The target is a bacterial thiolase C-terminal domain-containing protein.

Target sequence: MGPVVGPAQMTVDTAAQAYNEAGIGPEDLDLVQVHDAFAIEELEYYELLGLCKPGEAEKCIEEGHFELHGRLPVSTDGGLIARGHPGGPTGLAQIWETSLQLRGEAGKRQVEGARIGLCHMMGGGSVCVIHILQRD

Starting minibinder sequence: EEEKEEEEDEESIEESLEKAFEADLKIYREEVEEEEEEEEEEEEEEEEYEEEMKEMFREILEMMRESKIRIIVVVVYSKSSN

Folding the sequences together gives this model.
């Protein structure tokens, strides 16, 4: 049929579908939770999710764009809350942190005025999940 | 007159969160299947993980209902298991 779809293309396709279904673009997001925030691969996800232009993730990171007080905070929990063992409930932890942020109860991590958040999770090379949460 | 919109909202929140829960559990179970050959004694860790997921589900549901937070999009992309 078509070419083999790898993790990068899975993220691009999933994000495009999620933005289209939500009727928004990445510029409307107030915060993002991204899969595996500590790896160099994270730079790819920033670009693949449309959070910055292709090739600009490293520059945006150096400028503080994705830090807590930057233009679009990413991975605001600093480390997943529910880690008791390897592979903890990472997807739900992203939703947990995003929910705290949207209700204004994230304390020192609070993104001021957050209304829309996105969660991105990969399951090996076979599953990509994106949620978009909104507070009315 | 009764406000049926609130009941539909609460059911919609739970339904969308259940979809997110199942996606997260699917990822976890696939990872466990790949590791299962090494240590069949890890049943206790699997039970603890699933209990943490259930606890998080309940807490998230409460937060979303109290604050009218919606998961407005849940997209799951899966390759065929062939």

All structures and outcomes here are computed predictions, not laboratory measurements.

The first variant is V76L+K79V. The binder's strand residue V76 rests on target V129, while loop residue K79 touches target V5, M10 and S126 and hydrogen-bonds to the backbone of V5 and G125. Carrying both substitutions, the binder is predicted to bind worse than the start, which remains the working design. L76 adds target V127, but V79 keeps only S126, probably being too short to reach the rest.

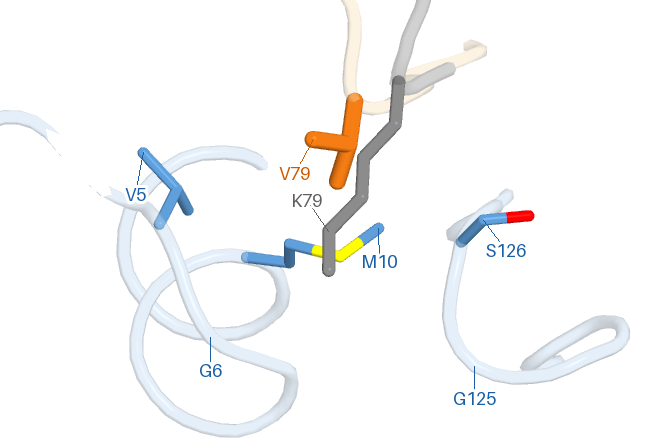
K79V near target V5, M10, G125 and S126, with the old side chain gray, the new one orange and target residues blue. These views use one predicted model apiece and draw its polar contacts as dashes; the text counts only contacts that most of the models share.

In E45L+R70F, the binder's second-helix residue E45 has no steady contact, and strand residue R70 pairs its backbone with target Q134. Following these substitutions, the modelled complex shows severely impaired binding. The binder cannot be placed reliably, so contacts do not reveal which change is responsible.

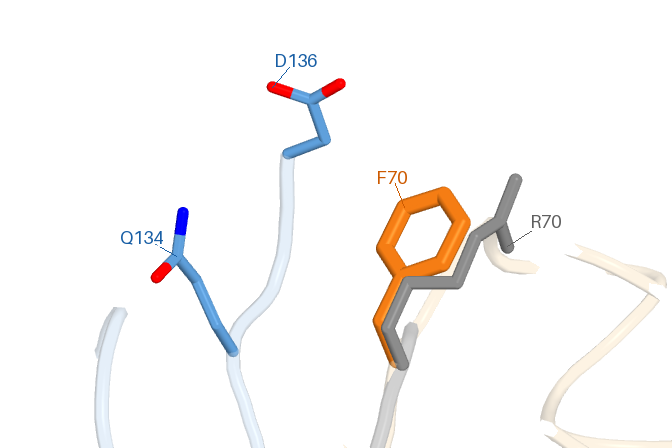
R70F beside target Q134 and D136.

K68E+R70S replaces a loop residue and a strand residue whose backbones bond to target D136 and Q134, respectively. Predicted affinity is compromised. Both bonds survive, but E68 now lies against target D136. Removing two positive charges and adding a negative one near that aspartate may be unfavorable.

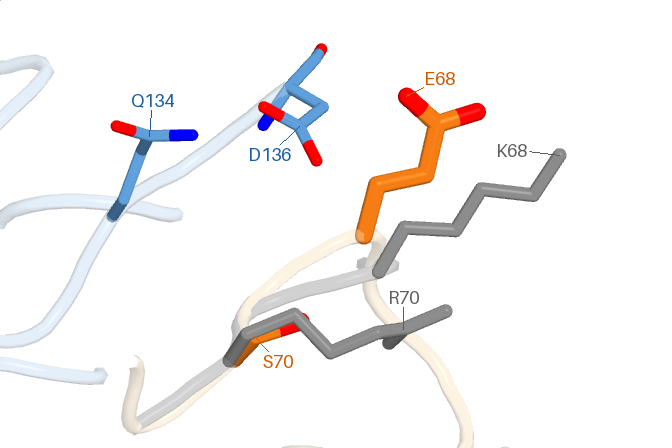
K68E+R70S with target Q134 and D136.

Next is E59R+V76E, where second-helix residue E59 leans on target W96 and V76 on target V129. Computed binding is diminished, and the binder's position becomes uncertain. One possible cost is putting a charged glutamate against a nonpolar valine.

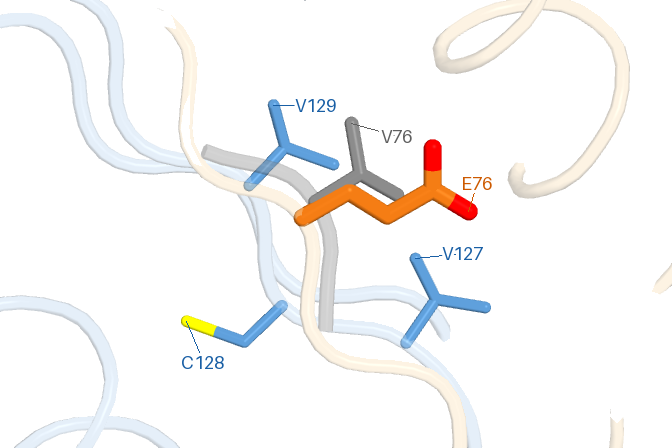
V76E beside target V127, C128 and V129.

E30D+Y49L alters both binder helices. E30 hydrogen-bonds to target S126, while Y49 covers the target's G87–P89 loop and bonds to the G88 backbone. With this pair, the binder is expected to bind worse than the working design. D30 has no steady partner and L49 only grazes target P89, suggesting that both lack the necessary reach.

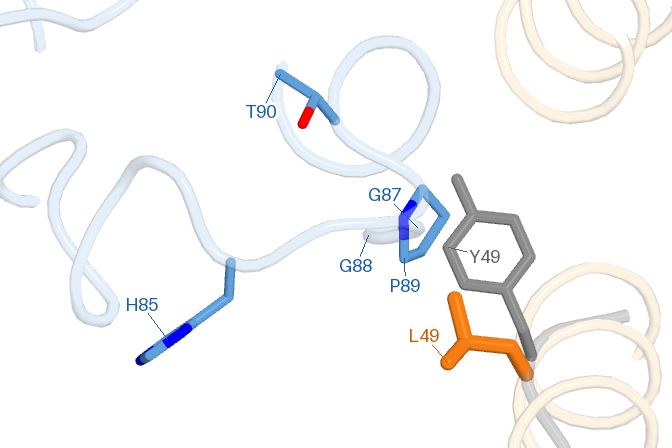
Y49L at the target loop around G87, G88 and P89.

In D24A+I69V+V74A, first-helix residue D24 hydrogen-bonds to the backbone of target G91 and L92. On the strand, I69 nestles among target S99, L102, L133 and R135, and V74 meets target H131. The complex shows impaired binding in the prediction, with no dependable arrangement. Alanine cannot make aspartate's side-chain bonds, though the smaller strand residues could also contribute.

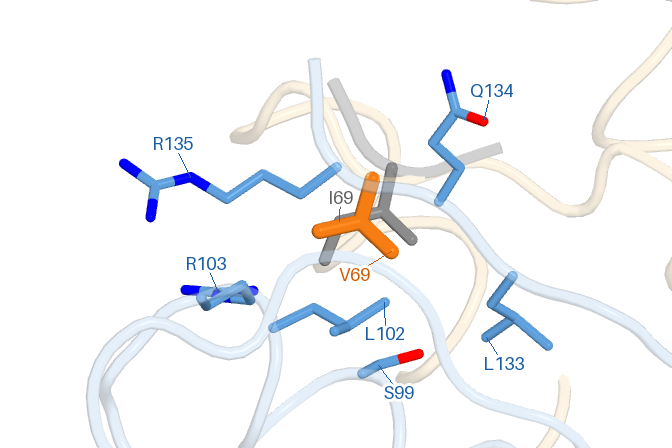
I69V among target S99, L102, L133 and R135.

M63Y+M64W+V76A changes two second-helix methionines and the strand's contact with target V129. M63 sits against target W96, S99, L100 and R103, while M64 just brushes S99. Predicted affinity is badly compromised. No trustworthy placement emerges, but two adjacent aromatic rings might crowd the target helix.

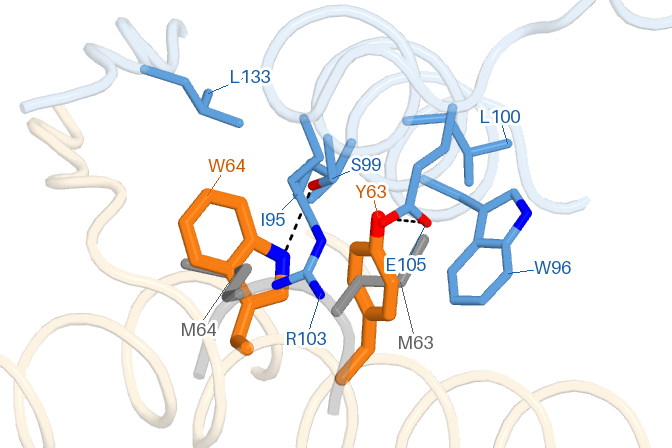
M63Y+M64W facing target W96, S99, L100 and R103.

Now consider I27W+R70Q+V76I. First-helix residue I27 contacts target M121, G123 and V127, R70 pairs with target Q134, and V76 touches target V129. Modelled binding is diminished. Q70 and I76 keep their partners, but W27 lies against target H35 and G87, and binder A20, F21 and A23 lose contacts. The bulky ring seems to displace its helix.

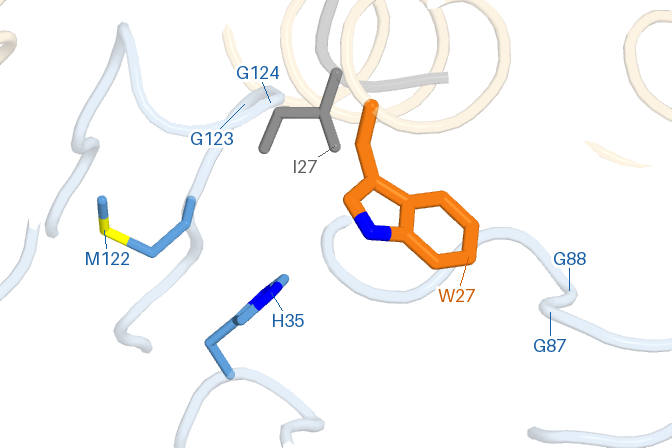
I27W near target H35, G87 and G123, with the old binder laid onto the new pose.

A23V+I69Y enlarges first-helix residue A23, which faces target V129, and I69, in its pocket by target L102 and L133. This binder is predicted to bind worse than the working design. V23 adds target M121 and Y69 hydrogen-bonds to target S99, yet binder I27, E30 and M56 lose contacts. The extra bulk may disturb the fit elsewhere.

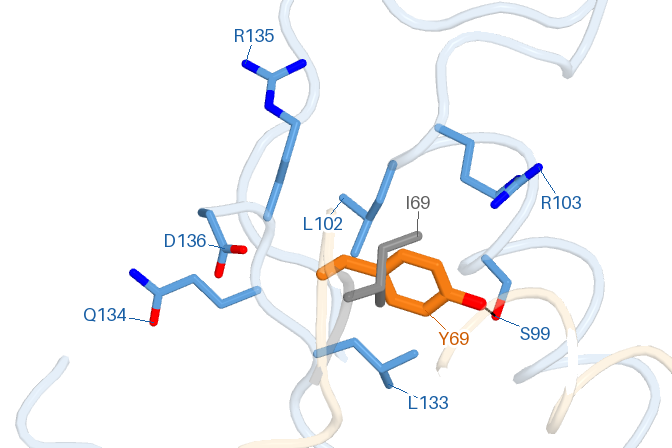
I69Y among target S99, L102, R103, L133 and R135.

In S67G+I71V, S67 ends the binder's second helix, skimming target R103 and R135, and strand residue I71 rests on target L133. After these substitutions, the modelled complex shows impaired binding. Its geometry is too uncertain to interpret, although glycine could loosen the helix end and valine offers less nonpolar surface.

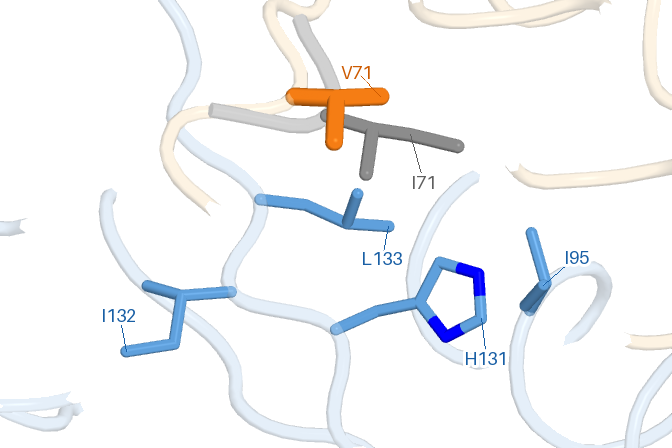
I71V near target I95, H131 and L133.

V73A+K79Q changes strand residue V73, which touches target A18, E21, A22 and I132, and K79, which bonds to target V5 and G125. Predicted affinity is essentially unaltered. A73 keeps its backbone pairing and every partner except E21. Q79 loses target V5 and G125 but still reaches M10 and S126, which may be enough.

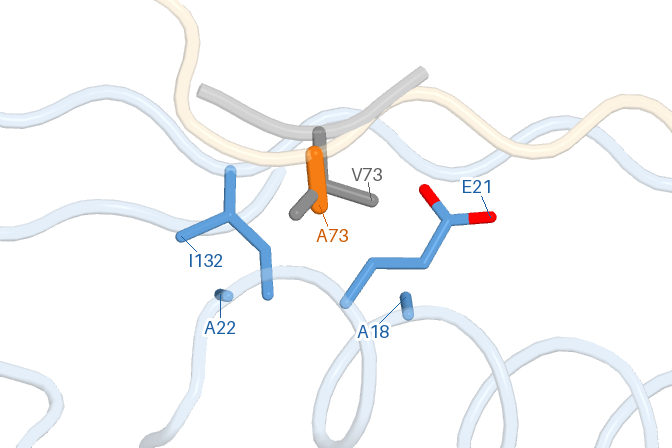
V73A facing target A18, E21, A22 and I132.

D24Y+I27Q+V76Y replaces the aspartate bonded to target G91 and L92, the isoleucine against target M121, and the valine on target V129. Computed binding is diminished, and the binder has no well-defined placement. Lost aspartate bonds, added polarity and crowding by tyrosine are all plausible causes.

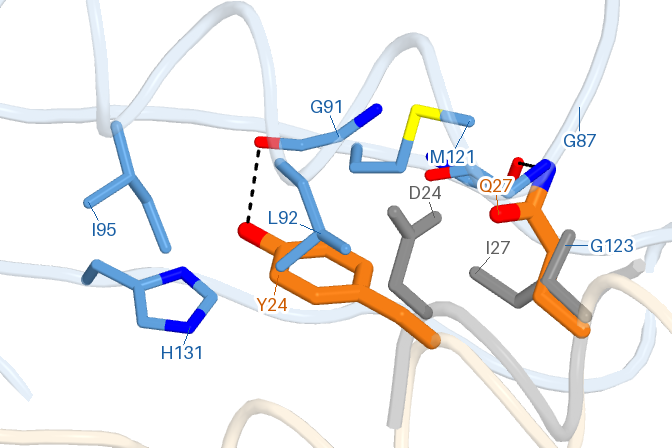
D24Y+I27Q near target G91, L92, M121 and G123.

In D24V+E31V+S67V, D24 holds those same backbone bonds, first-helix residue E31 has no steady partner, and S67 lightly touches target R103 and R135. Carrying these valines, the binder is expected to bind worse than the working design. The structure is unreliable, but valine, like alanine, has no side-chain group to accept hydrogen bonds at position 24.

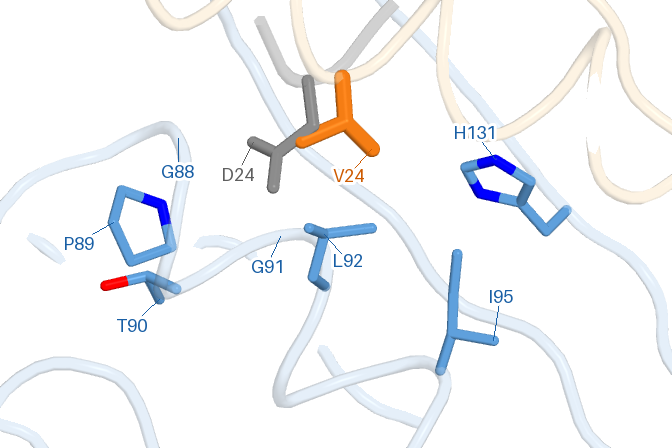
D24V beside target T90, G91 and L92.

V74E+K79Q changes the strand valine lying on target H131 and the loop lysine by target V5, M10, G125 and S126. Following these substitutions, the complex shows improved predicted binding, and this becomes the working design. E74 hydrogen-bonds to target H131, while Q79 keeps lysine's partners and adds target V4. Since K79Q left the outcome unchanged alongside V73A, the histidine bond is an appealing explanation, though neither substitution is tested alone.

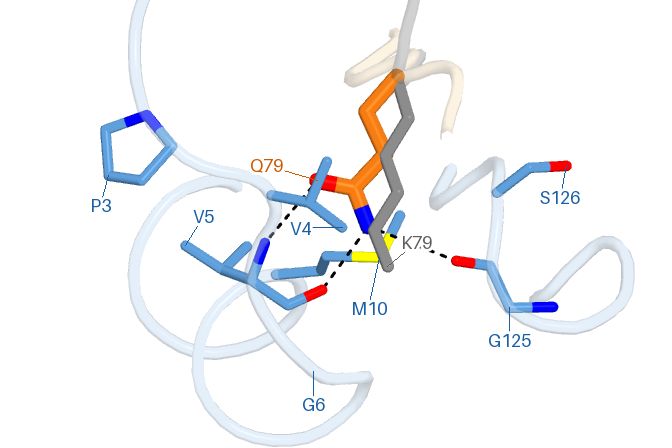
K79Q among target V4, V5, M10, G125 and S126.

E42I+M63L+K68R involves second-helix residue E42, with no steady contact, M63, against the target helix from W96 to R103, and K68, paired with target D136. Predicted affinity is compromised relative to the new working design. L63 and R68 keep their partners and I42 finds none, while binder I60 loses target I95. These contacts offer no clear explanation.

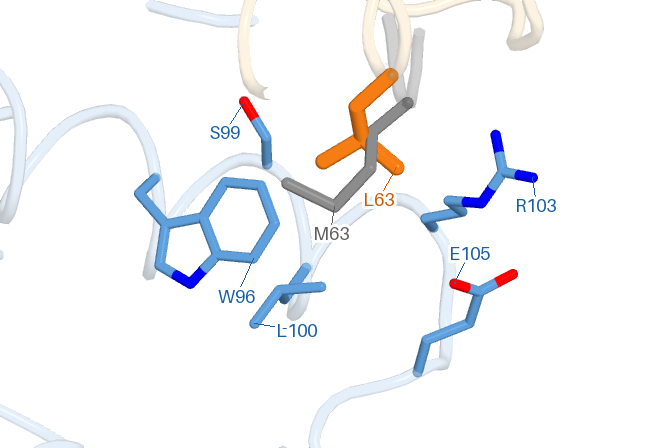
M63L against target W96, S99, L100 and R103.

Here is E45D+R70F+Q79R. In the working design, E45 grazes target H85, R70 pairs with target Q134 and forms a salt bridge with D136, and Q79 touches target V4, V5, M10 and S126. Modelled binding is enhanced, and all three substitutions carry forward. D45 has no steady contact, F70 keeps the backbone pairing and rests against target D136, and R79 retains the bonds to target V5 and G125. The source of the gain is unclear. R70F also appeared in a much poorer variant with E45L, so the accompanying substitutions evidently matter.

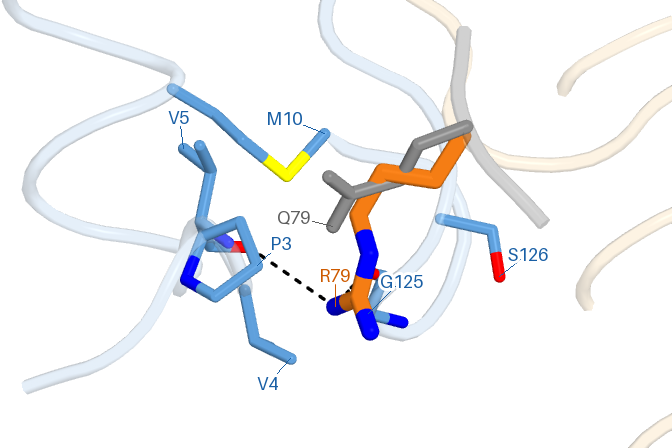
Q79R near target V5, M10, G125 and S126.

In F57I+R79K, second-helix residue F57 only brushes target L92, and R79 bonds to target V5 and G125. With this pair, the binder is predicted to bind far worse than the working design. I57 settles against L92 and K79 keeps arginine's partners, so the contacts do not explain the drop. Perhaps F57 supports the binder's own fold.

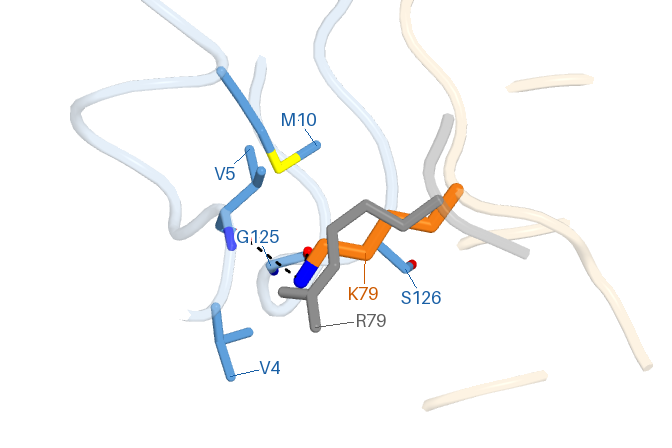
R79K beside target V5, M10, G125 and S126.

I72L+R79Q changes the same arginine and strand residue I72, which touches target I132 and Q134. The resulting complex shows greatly impaired binding in the prediction. L72 trades target Q134 for A22, Q79 keeps the hydrogen bonds, and binder A23, D24 and K26 lose contacts. Leucine's weaker preference for strands could matter, as could losing arginine.

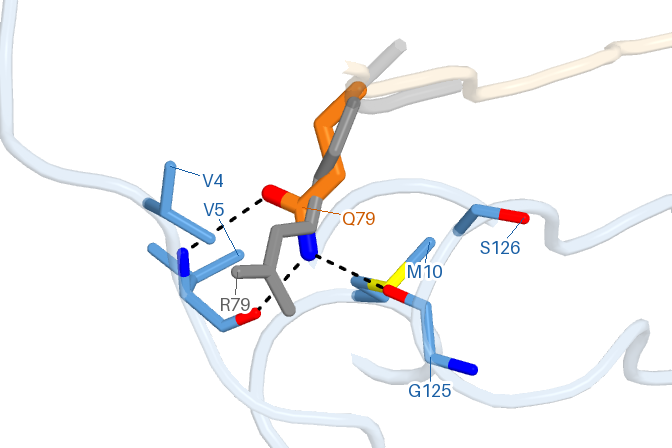
R79Q with target V4, V5, M10, G125 and S126.

Y49F+I60T alters the second helix, where Y49 now hydrogen-bonds to the backbone of target T90 and I60 sits against target L92, I95 and W96. Predicted affinity is compromised. F49 stays on target G88 and P89 but lacks the bonding hydroxyl, and the smaller, more polar T60 loses target L92. Either loss could account for the decline.

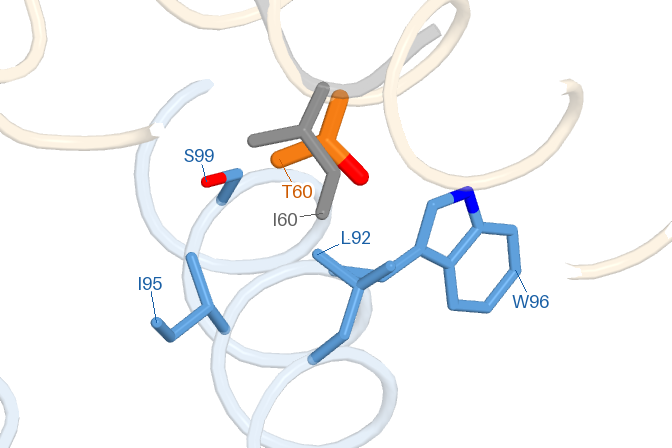
I60T facing target L92, I95 and W96.

The best design overall carries E45D+R70F+V74E+K79R relative to the start, and its predicted binding is far better.

Final sequence: EEEKEEEEDEESIEESLEKAFEADLKIYREEVEEEEEEEEEEEEDEEEYEEEMKEMFREILEMMRESKIFIIVEVVYSRSSN

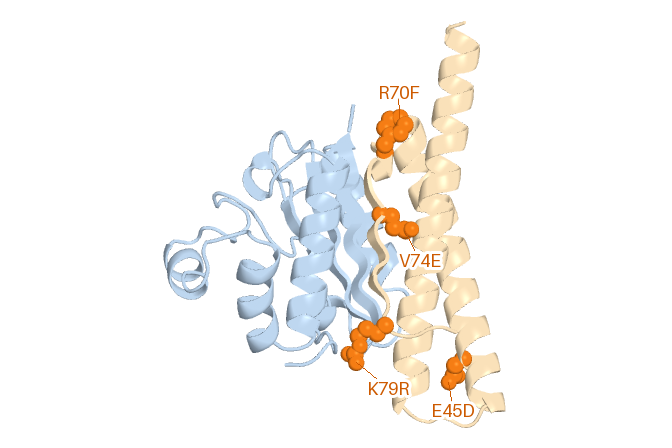
The whole final complex, with the target pale blue, the binder pale orange and side chains that differ from the start as orange spheres.

The predictions favor a binder strand that pairs with the target's backbone from C128 to Q134. Branched nonpolar side chains suit binder I69, I71, I72, V75 and V76, while position 73 appears to tolerate alanine. The preferred combination includes glutamate at 74 to bond with target H131, phenylalanine at 70, and a long polar residue at 79 that reaches target M10 and the nearby backbone, arginine in the best design.

On the binder's helices, the predictions favor D24 and Y49 for hydrogen bonds to the target backbone around G88–L92, and medium-sized nonpolar residues elsewhere: I27 against target M121, and I60 and M63 along the target helix bearing W96. They argue against bulky aromatics at binder positions 27, 63, 64 and 69, removing D24 or F57, and placing an acid at 68 or 76. Every variant combines substitutions, so each of these single-position preferences remains an inference.